User: What is the target, and where does the binder sit on it?

Reply: The target is a glutaredoxin domain-containing protein, possibly just one domain of it. The site spans several strands, nearby loops and an acidic helix. All structures and outcomes here are computed rather than measured, with each substitution's effect inferred from the modelled complex.

User: The target sequence is: MNFTVYSKDGCPYCDRIKQVLTLAKLQHVVYDLNTDFNRQEFYEEFGNGATFPQVTCNGKKLGGCTDTVHYLREHNFV

The starting design, an 89-residue minibinder, is: QVRLPKWLRRRERRLPRWLRRVLRRRYRRYARGGMVSTSLGRITFYADVINYALKNAGGSEEVVDALLSMADPDERRRVRRLVRKRAAA

A model of the two together, with the target as the first chain:
């Protein structure tokens, strides 16, 4: 299981989901806005109304922080 | 079921059979998420496949180079950087 977190600075939900994944001992990488991608690429991928964070797992879009926590609980990762 | 595109079928010939199987399975998963149609989705996909190959193939440089060559030239540096970021995580 390998998660990707699309993150930006000054984003409490981004910080929260990173912490959740770390505490659950789930492998993940953080891609940072304006370092690893730009806003245009983010909106093209996740939609023009998308907010931060966005999380994927091996190509499956999980959604934001709340959606990802739900997924983790549903699949007994936490 | 997502059909494999011609460019993928053509470019994967340089890969060992086990990795072609992994590549196809992951491509279908990413395509279902819509991630193969954007630059961000593609670099994420390539970085994930390369990370998998490194973890399961012992990190053969030949395999990594073959996977990198599948990405468009303007994406390869970004993919390489993201692979290093994943390895450090």
């Amino acid at each position: 299981m390998n998660f990707t977190v699309y993150s930006k600075d000054g984003c409490p939900y981004c910080d929260r989901i990173k912490q959740v994944l770390t505490l659950a001992k789930l492998q993940h990488v953080v891609y940072d806005l304006n370092t690893d991608f730009n806003r245009q690429e983010f909106y093209e991928e996740f939609g023009n109304g998308a907010t931060f964070p966005q999380v994927t797992c091996n190509g499956k879009k999980l959604g934001g922080c709340t959606d990802t926590v739900h997924y983790l609980r549903e699949h007994n990762f936490v | 079921q997502v059909r494999l595109p011609k460019w993928l079928r053509r470019r994967e010939r340089r890969l060992p059979r086990w990795l072609r199987r992994v590549l196809r399975r992951r491509y279908r998963r990413y395509a279902r998420g819509g991630m193969v149609s954007t630059s961000l989705g593609r670099i994420t996909f390539y970085a994930d496949v390369i990370n998998y190959a490194l973890k399961n193939a012992g990190g053969s440089e030949e395999v990594v180079d073959a996977l990198l060559s599948m990405a468009d030239p303007d994406e390869r540096r970004r993919v390489r950087r993201l692979v290093r970021k994943r390895a450090a995580a």

The first trial combines p.Arg26Tyr, p.Arg29Leu and p.Asp48Asn in the binder. How does its affinity compare with the start?

Reply: Predicted affinity is comparable, so the starting design remains the current lead. In binder helix 2, Tyr26 grazes target Asn58 as arginine does, while Leu29 loosens its contact there. Position 48, in helix 3, still only brushes target Thr4. These charges seem dispensable here.

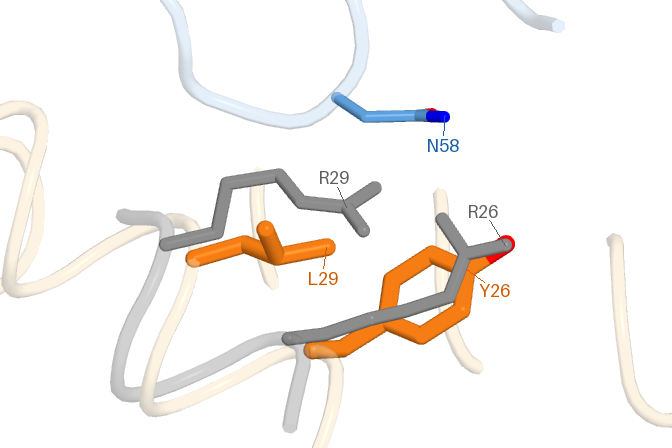
Binder p.Arg29Leu and p.Arg26Tyr beside target Asn58, with old side chains gray, new ones orange and target residues blue. Each close-up shows one of several predicted models, with close polar atoms joined by dashes; the text follows the consensus of the predictions, so the two can differ.

User: Does a variant with p.Leu40Ala, p.Arg81Lys and p.Arg86Lys bind more tightly or more loosely?

Reply: Far more loosely, by prediction, and it cannot be placed reliably. In the current lead, Leu40 of helix 3 nestles against target Tyr6, Phe37 and Glu41. In helix 5, Arg81 skims target Thr35 and Asp36, and Arg86 hydrogen-bonds to target Asn2 and Thr4. Alanine may underfill the aromatic patch, but its effect is not isolated.

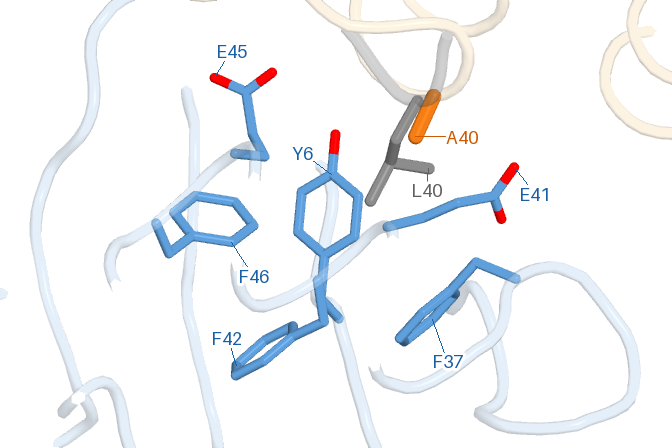
Binder p.Leu40Ala, overlaid on the earlier pose, near target Tyr6, Phe37 and Glu41.

User: Do p.Leu40Tyr and p.Arg86Ser strengthen or weaken the association?

Reply: They greatly weaken the predicted association, again leaving the pose uncertain. Tyrosine may bring a hydroxyl into the greasy patch that binder Leu40 fills, and serine is probably too short to make arginine's hydrogen bonds. Either could be responsible.

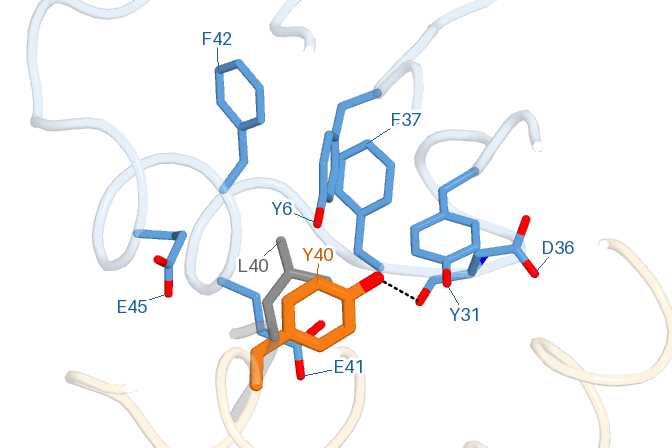
Binder p.Leu40Tyr near target Tyr6, Tyr31 and Phe37.

User: How does p.Leu40Gln alone change affinity?

Reply: Predicted affinity is much lower, with no dependable pose. This trial isolates binder position 40. Glutamine is roughly leucine's size but polar, which suggests that the patch around target Tyr6 and Phe37 needs a hydrophobic partner.

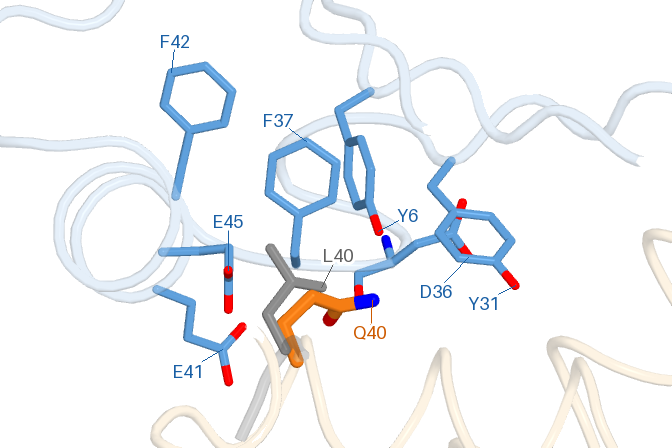
Binder p.Leu40Gln, overlaid on the earlier pose, near target Tyr6 and Phe37.

User: Is binding tighter or looser with p.Arg78Tyr and p.Leu82Gly?

Reply: It is predicted to be looser. Binder Arg78, in helix 5, forms a salt bridge with target Glu41 and a hydrogen bond to the Asp36 backbone, and tyrosine keeps neither. Glycine gives up Leu82's close fit against target Tyr31 and Asp36. Both losses plausibly contribute.

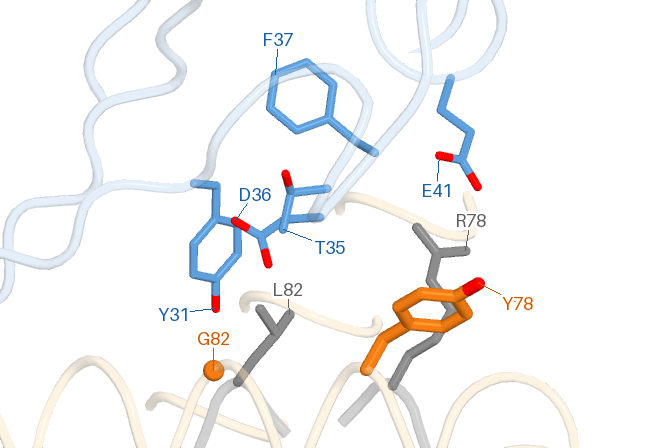
Binder p.Arg78Tyr and p.Leu82Gly near target Tyr31, Asp36 and Glu41.

User: What do p.Arg26Leu, p.Leu40Phe and p.Ala89Val do to the association?

Reply: They neither strengthen nor weaken it appreciably in the prediction. Binder Phe40 keeps leucine's partners and adds target Asp36, so a nonpolar ring appears to fit. The terminal Val89 rests against target Val29, while Leu26 leaves the target and binder Thr44 loses its hydrogen bond to target Tyr6. The current lead is still the starting design.

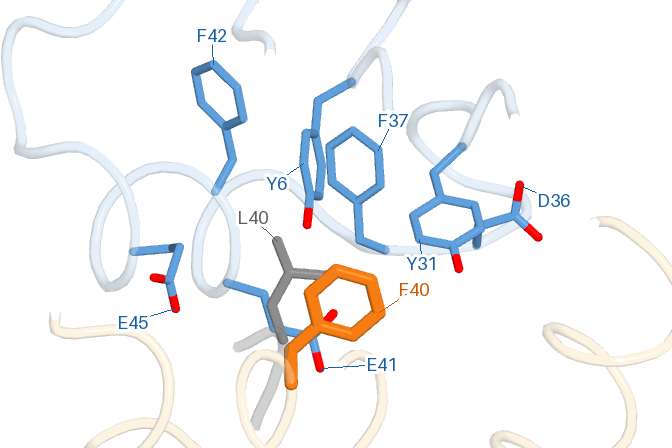
Binder p.Leu40Phe near target Tyr6, Asp36, Phe37 and Glu41.

User: Where does p.Gly41Ala put the affinity?

Reply: Lower, according to the prediction. Either residue at this helix 3 position only grazes target Glu45, yet with alanine the binder loses hydrogen bonds to target Tyr6, Gln27 and Asn2. The added methyl may nudge the helix out of place.

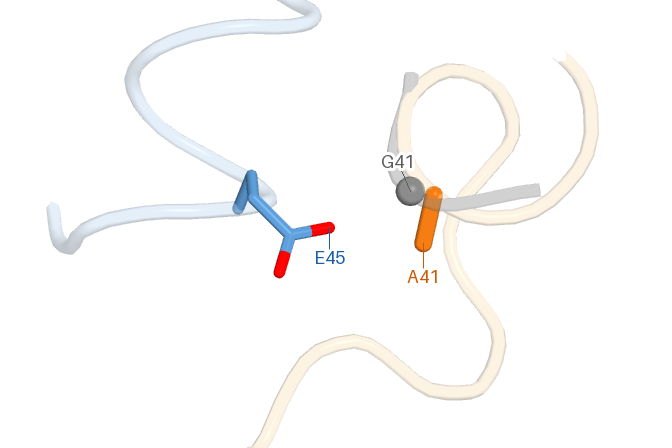
Binder p.Gly41Ala beside target Glu45.

User: Do p.Asp48Glu and p.Arg86His tighten or loosen binding?

Reply: They tighten predicted binding, and this variant becomes the current lead. The longer Glu48 reaches target Thr4 with a hydrogen bond. His86 keeps arginine's contact with target Val29 but trades bonds to Asn2 and Thr4 for one to Tyr31. Binder Lys55 loses its bond to target Gln27. Neither substitution can take the credit alone.

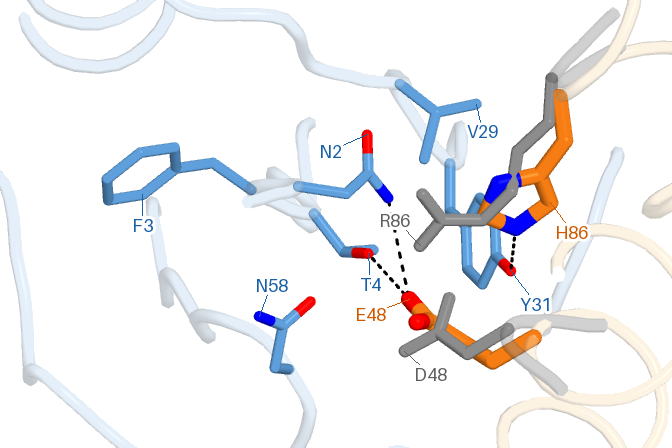
Binder p.Arg86His and p.Asp48Glu near target Asn2, Thr4, Val29 and Tyr31.

User: On that design, do p.Thr44Ala, p.Ala47Gly and p.His86Glu strengthen or weaken the association?

Reply: They are predicted to weaken it greatly. Ala44 lacks threonine's hydrogen bond to target Tyr6, Gly47 loses a light touch on target Tyr31, and Glu86 bonds to target Asn2 instead of Tyr31. Binder backbone bonds to target Lys61 also disappear. Glycine may destabilize helix 3, though the effects cannot be separated.

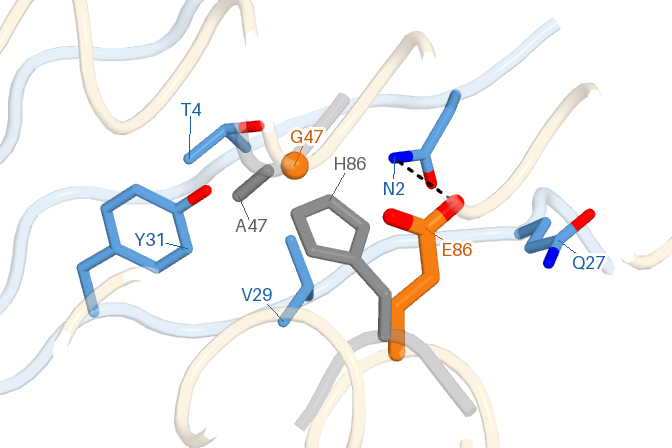
Binder p.His86Glu and p.Ala47Gly near target Asn2, Val29 and Tyr31.

User: How does affinity compare with p.Arg29Gly and p.Ala47Ser?

Reply: Predicted affinity is much lower. Gly29 retreats from target Asn58, Ser47 brushes target Tyr31 as alanine does, and hydrogen bonds to target Lys61, Glu41 and Asp36 vanish elsewhere. Since leucine is tolerated at binder position 29, weaker helices seem a likelier cause than the lost charge.

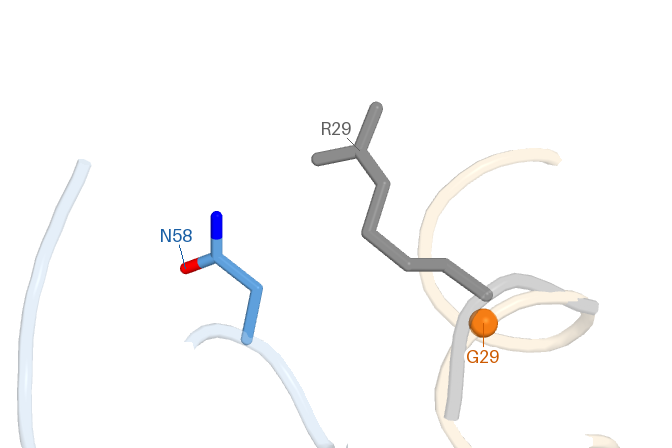
Binder p.Arg29Gly beside target Asn58.

User: Does a variant with p.Arg26Leu and p.His86Val hold more tightly or more loosely?

Reply: Much more loosely, in the prediction. Val86 still meets target Val29 but cannot hydrogen-bond to Tyr31, and binder bonds to target Thr4 and Lys61 are lost. Leu26 makes no lasting contact, but it also appears in an earlier neutral trial, so suspicion falls mainly on valine.

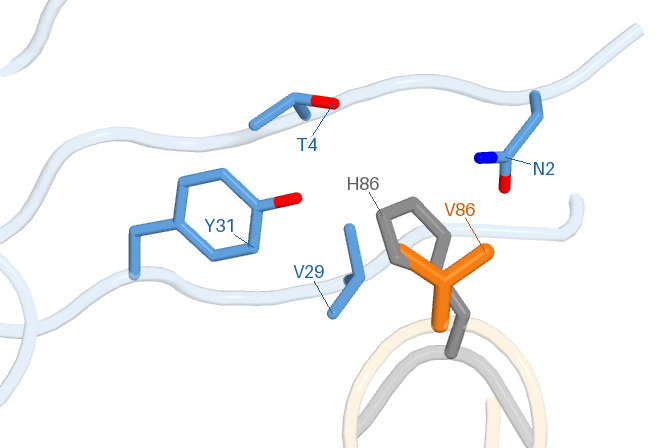
Binder p.His86Val near target Val29 and Tyr31.

User: Is the association stronger or weaker with p.Thr38Ile and p.Glu48Gln?

Reply: The modelled association is far weaker. In the binder loop before helix 3, isoleucine stays against target Glu44 but lacks the threonine hydroxyl that bonds to Glu45. Gln48 loses the bond to target Thr4. Either polar loss could matter.

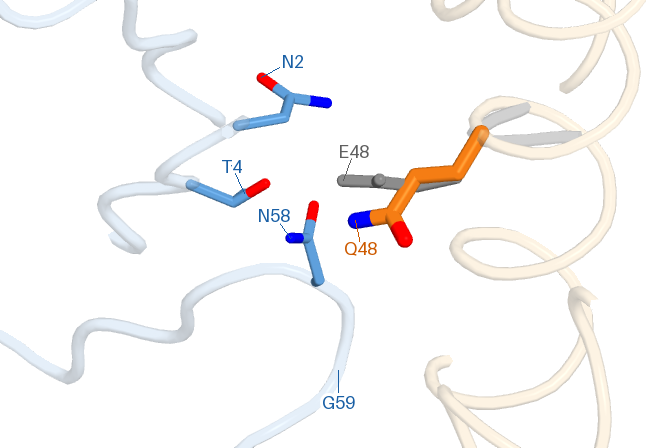
Binder p.Glu48Gln near target Thr4, Asn58 and Gly59.

User: What happens to affinity with p.Gly34Trp, p.Glu48Asp and p.Leu82Phe?

Reply: It is predicted to be lower. Trp34 loses glycine's backbone bond to target Lys61, as does neighbouring binder Gly33, perhaps because the bulky ring reshapes the loop. Asp48 falls short of target Thr4, while Phe82 keeps leucine's partners, target Tyr31 and Asp36. No one substitution is isolated.

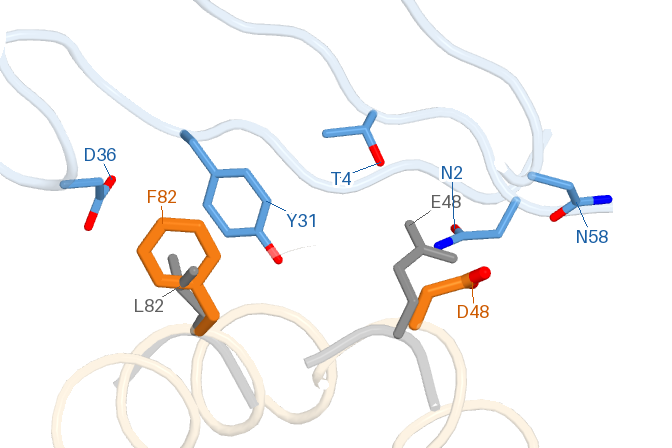
Binder p.Leu82Phe and p.Glu48Asp near target Thr4, Tyr31 and Asp36.

User: Do p.Leu40Ile and p.Glu48Gly make binding tighter or looser?

Reply: Far looser, by prediction. Ile40 keeps target Phe37, Glu41 and Glu45 but loses Tyr6, so shape may matter as well as hydrophobicity. Gly48 abandons target Thr4 and could also destabilize helix 3.

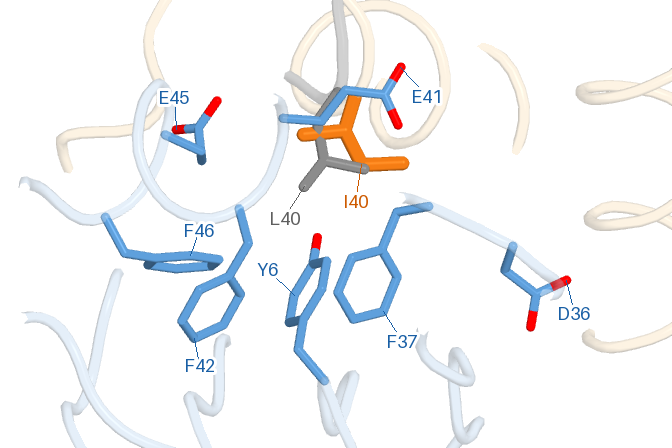
Binder p.Leu40Ile near target Tyr6, Phe37, Glu41 and Glu45.

User: Does p.Gly33Gln strengthen or weaken the association?

Reply: It strengthens the predicted association and gives a new current lead. In binder helix 2, glycine offers only a backbone bond to target Lys61. Glutamine retains a backbone bond, lies against target Lys60, and uses its side chain to hydrogen-bond to the Lys61 backbone. This apparently outweighs the bonds lost from binder Gly34 and Ser39.

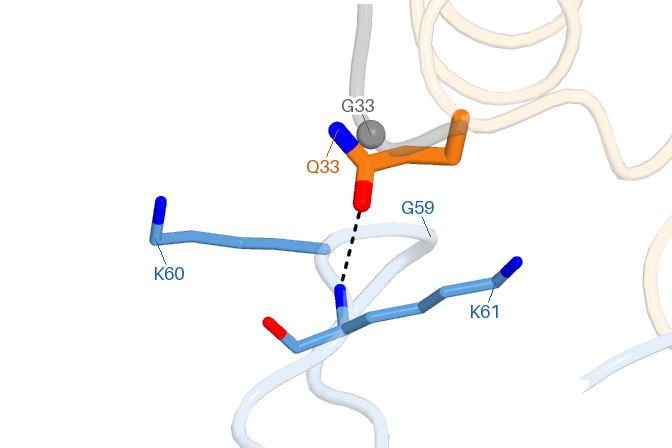
Binder p.Gly33Gln near target Gly59, Lys60 and Lys61, with the old binder overlaid on the new pose.

User: Adding p.Arg29Leu, p.Val36Met and p.Thr44Ala to that design, how does affinity compare?

Reply: Predicted affinity is higher, and all three carry forward into the current lead. Leu29 gives up a bond to the backbone of target Asn58, Ala44 gives up the bond to target Tyr6, and loop position 36 stays clear of the target. Binder Arg26 and Glu48 settle against Asn58, the latter releasing target Thr4. The contacts do not readily explain the gain, though alanine's preference for helices may help.

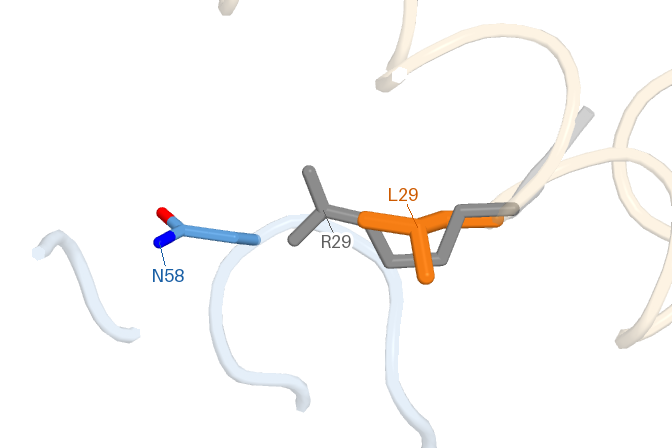
Binder p.Arg29Leu beside target Asn58.

User: Is binding tighter or looser with p.Ala44Val, p.Arg78Ile and p.Arg81Leu?

Reply: It is expected to be much looser. Val44 gains closer contact with target Tyr31, but Ile78 and Leu81 both lose touch with the target. Removing the salt bridge to target Glu41 and positive charge near Asp36 is a plausible cause, consistent with the earlier trial replacing Arg78.

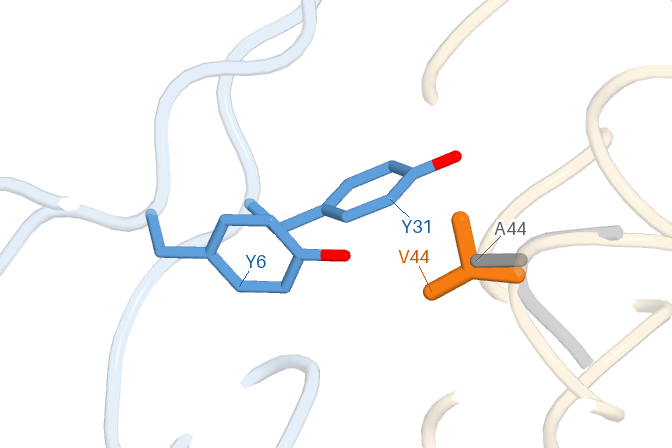
Binder p.Ala44Val near target Tyr6 and Tyr31.

User: Do p.Lys6Ala and p.Arg17Ala strengthen or weaken the association?

Reply: Neither, by prediction, and the current lead stands. These positions in binder helices 1 and 2 make no steady contact before or after, so their charges seem unimportant to the interface. Binder Arg26 slips off target Asn58 at no evident cost.

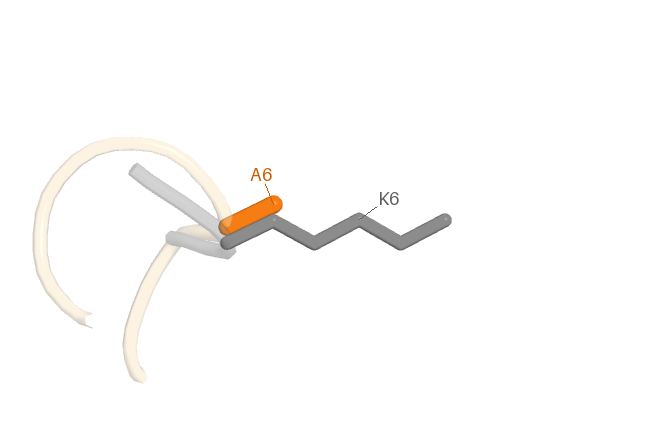
Binder p.Lys6Ala, with no target residue close enough to draw.

User: How does affinity compare with p.Glu48Asp alone?

Reply: Predicted affinity is roughly unchanged, so glutamate stays. Aspartate replaces the packing against target Asn58 with a hydrogen bond to it, and binder His86 gains a bond to target Asn2. In this background, either acidic side chain seems to serve.

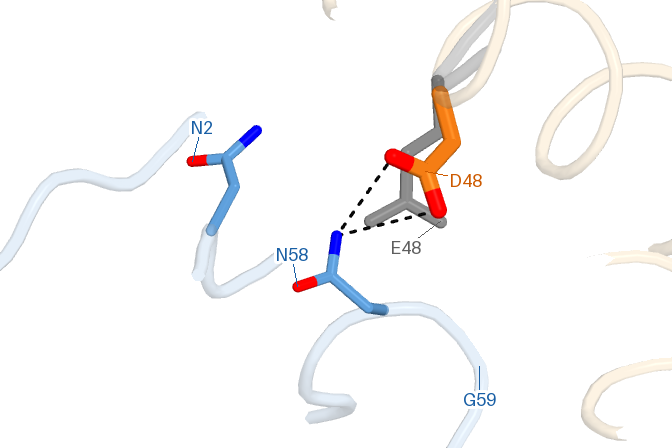
Binder p.Glu48Asp near target Asn2, Asn58 and Gly59.

User: Which design is best overall?

Reply: It is the current lead, carrying p.Arg29Leu, p.Gly33Gln, p.Val36Met, p.Thr44Ala, p.Asp48Glu and p.Arg86His. It is predicted to bind far better than the start, with a confidently modelled interface.

Its sequence is: QVRLPKWLRRRERRLPRWLRRVLRRRYRLYARQGMMSTSLGRIAFYAEVINYALKNAGGSEEVVDALLSMADPDERRRVRRLVRKHAAA

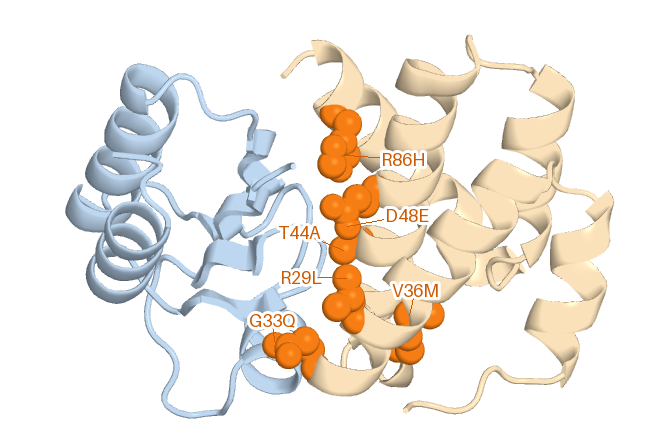
The whole final complex, with the target pale blue, the binder pale orange and side chains that differ from the start as orange spheres.

User: What does this target want from a binder?

Reply: The predictions favor leucine at binder position 40 against target Tyr6 and Phe37, with phenylalanine apparently tolerated, and glycine at 41 beside target Glu45. Glutamine at 33, engaging target Lys60 and Lys61, is the one gain traced to a single substitution.

Trials with combined substitutions support, less directly, binder Thr38 for bonding to target Glu45, Arg78 for pairing with target Glu41, Leu82 for covering target Tyr31, and His86 for bonding to it. Either acid suits position 48 near target Asn58, and alanine suffices at 44. Binder Tyr30, Met35 and Lys85 also contribute contacts, the last pairing with target Asp32 and Asp36, but they are untested.

The predictions argue against a polar residue at binder position 40 and even a methyl at 41. More tentatively, they disfavor new glycines within the helices, bulk at 34, and nonpolar replacements for Thr38, Arg78 or His86.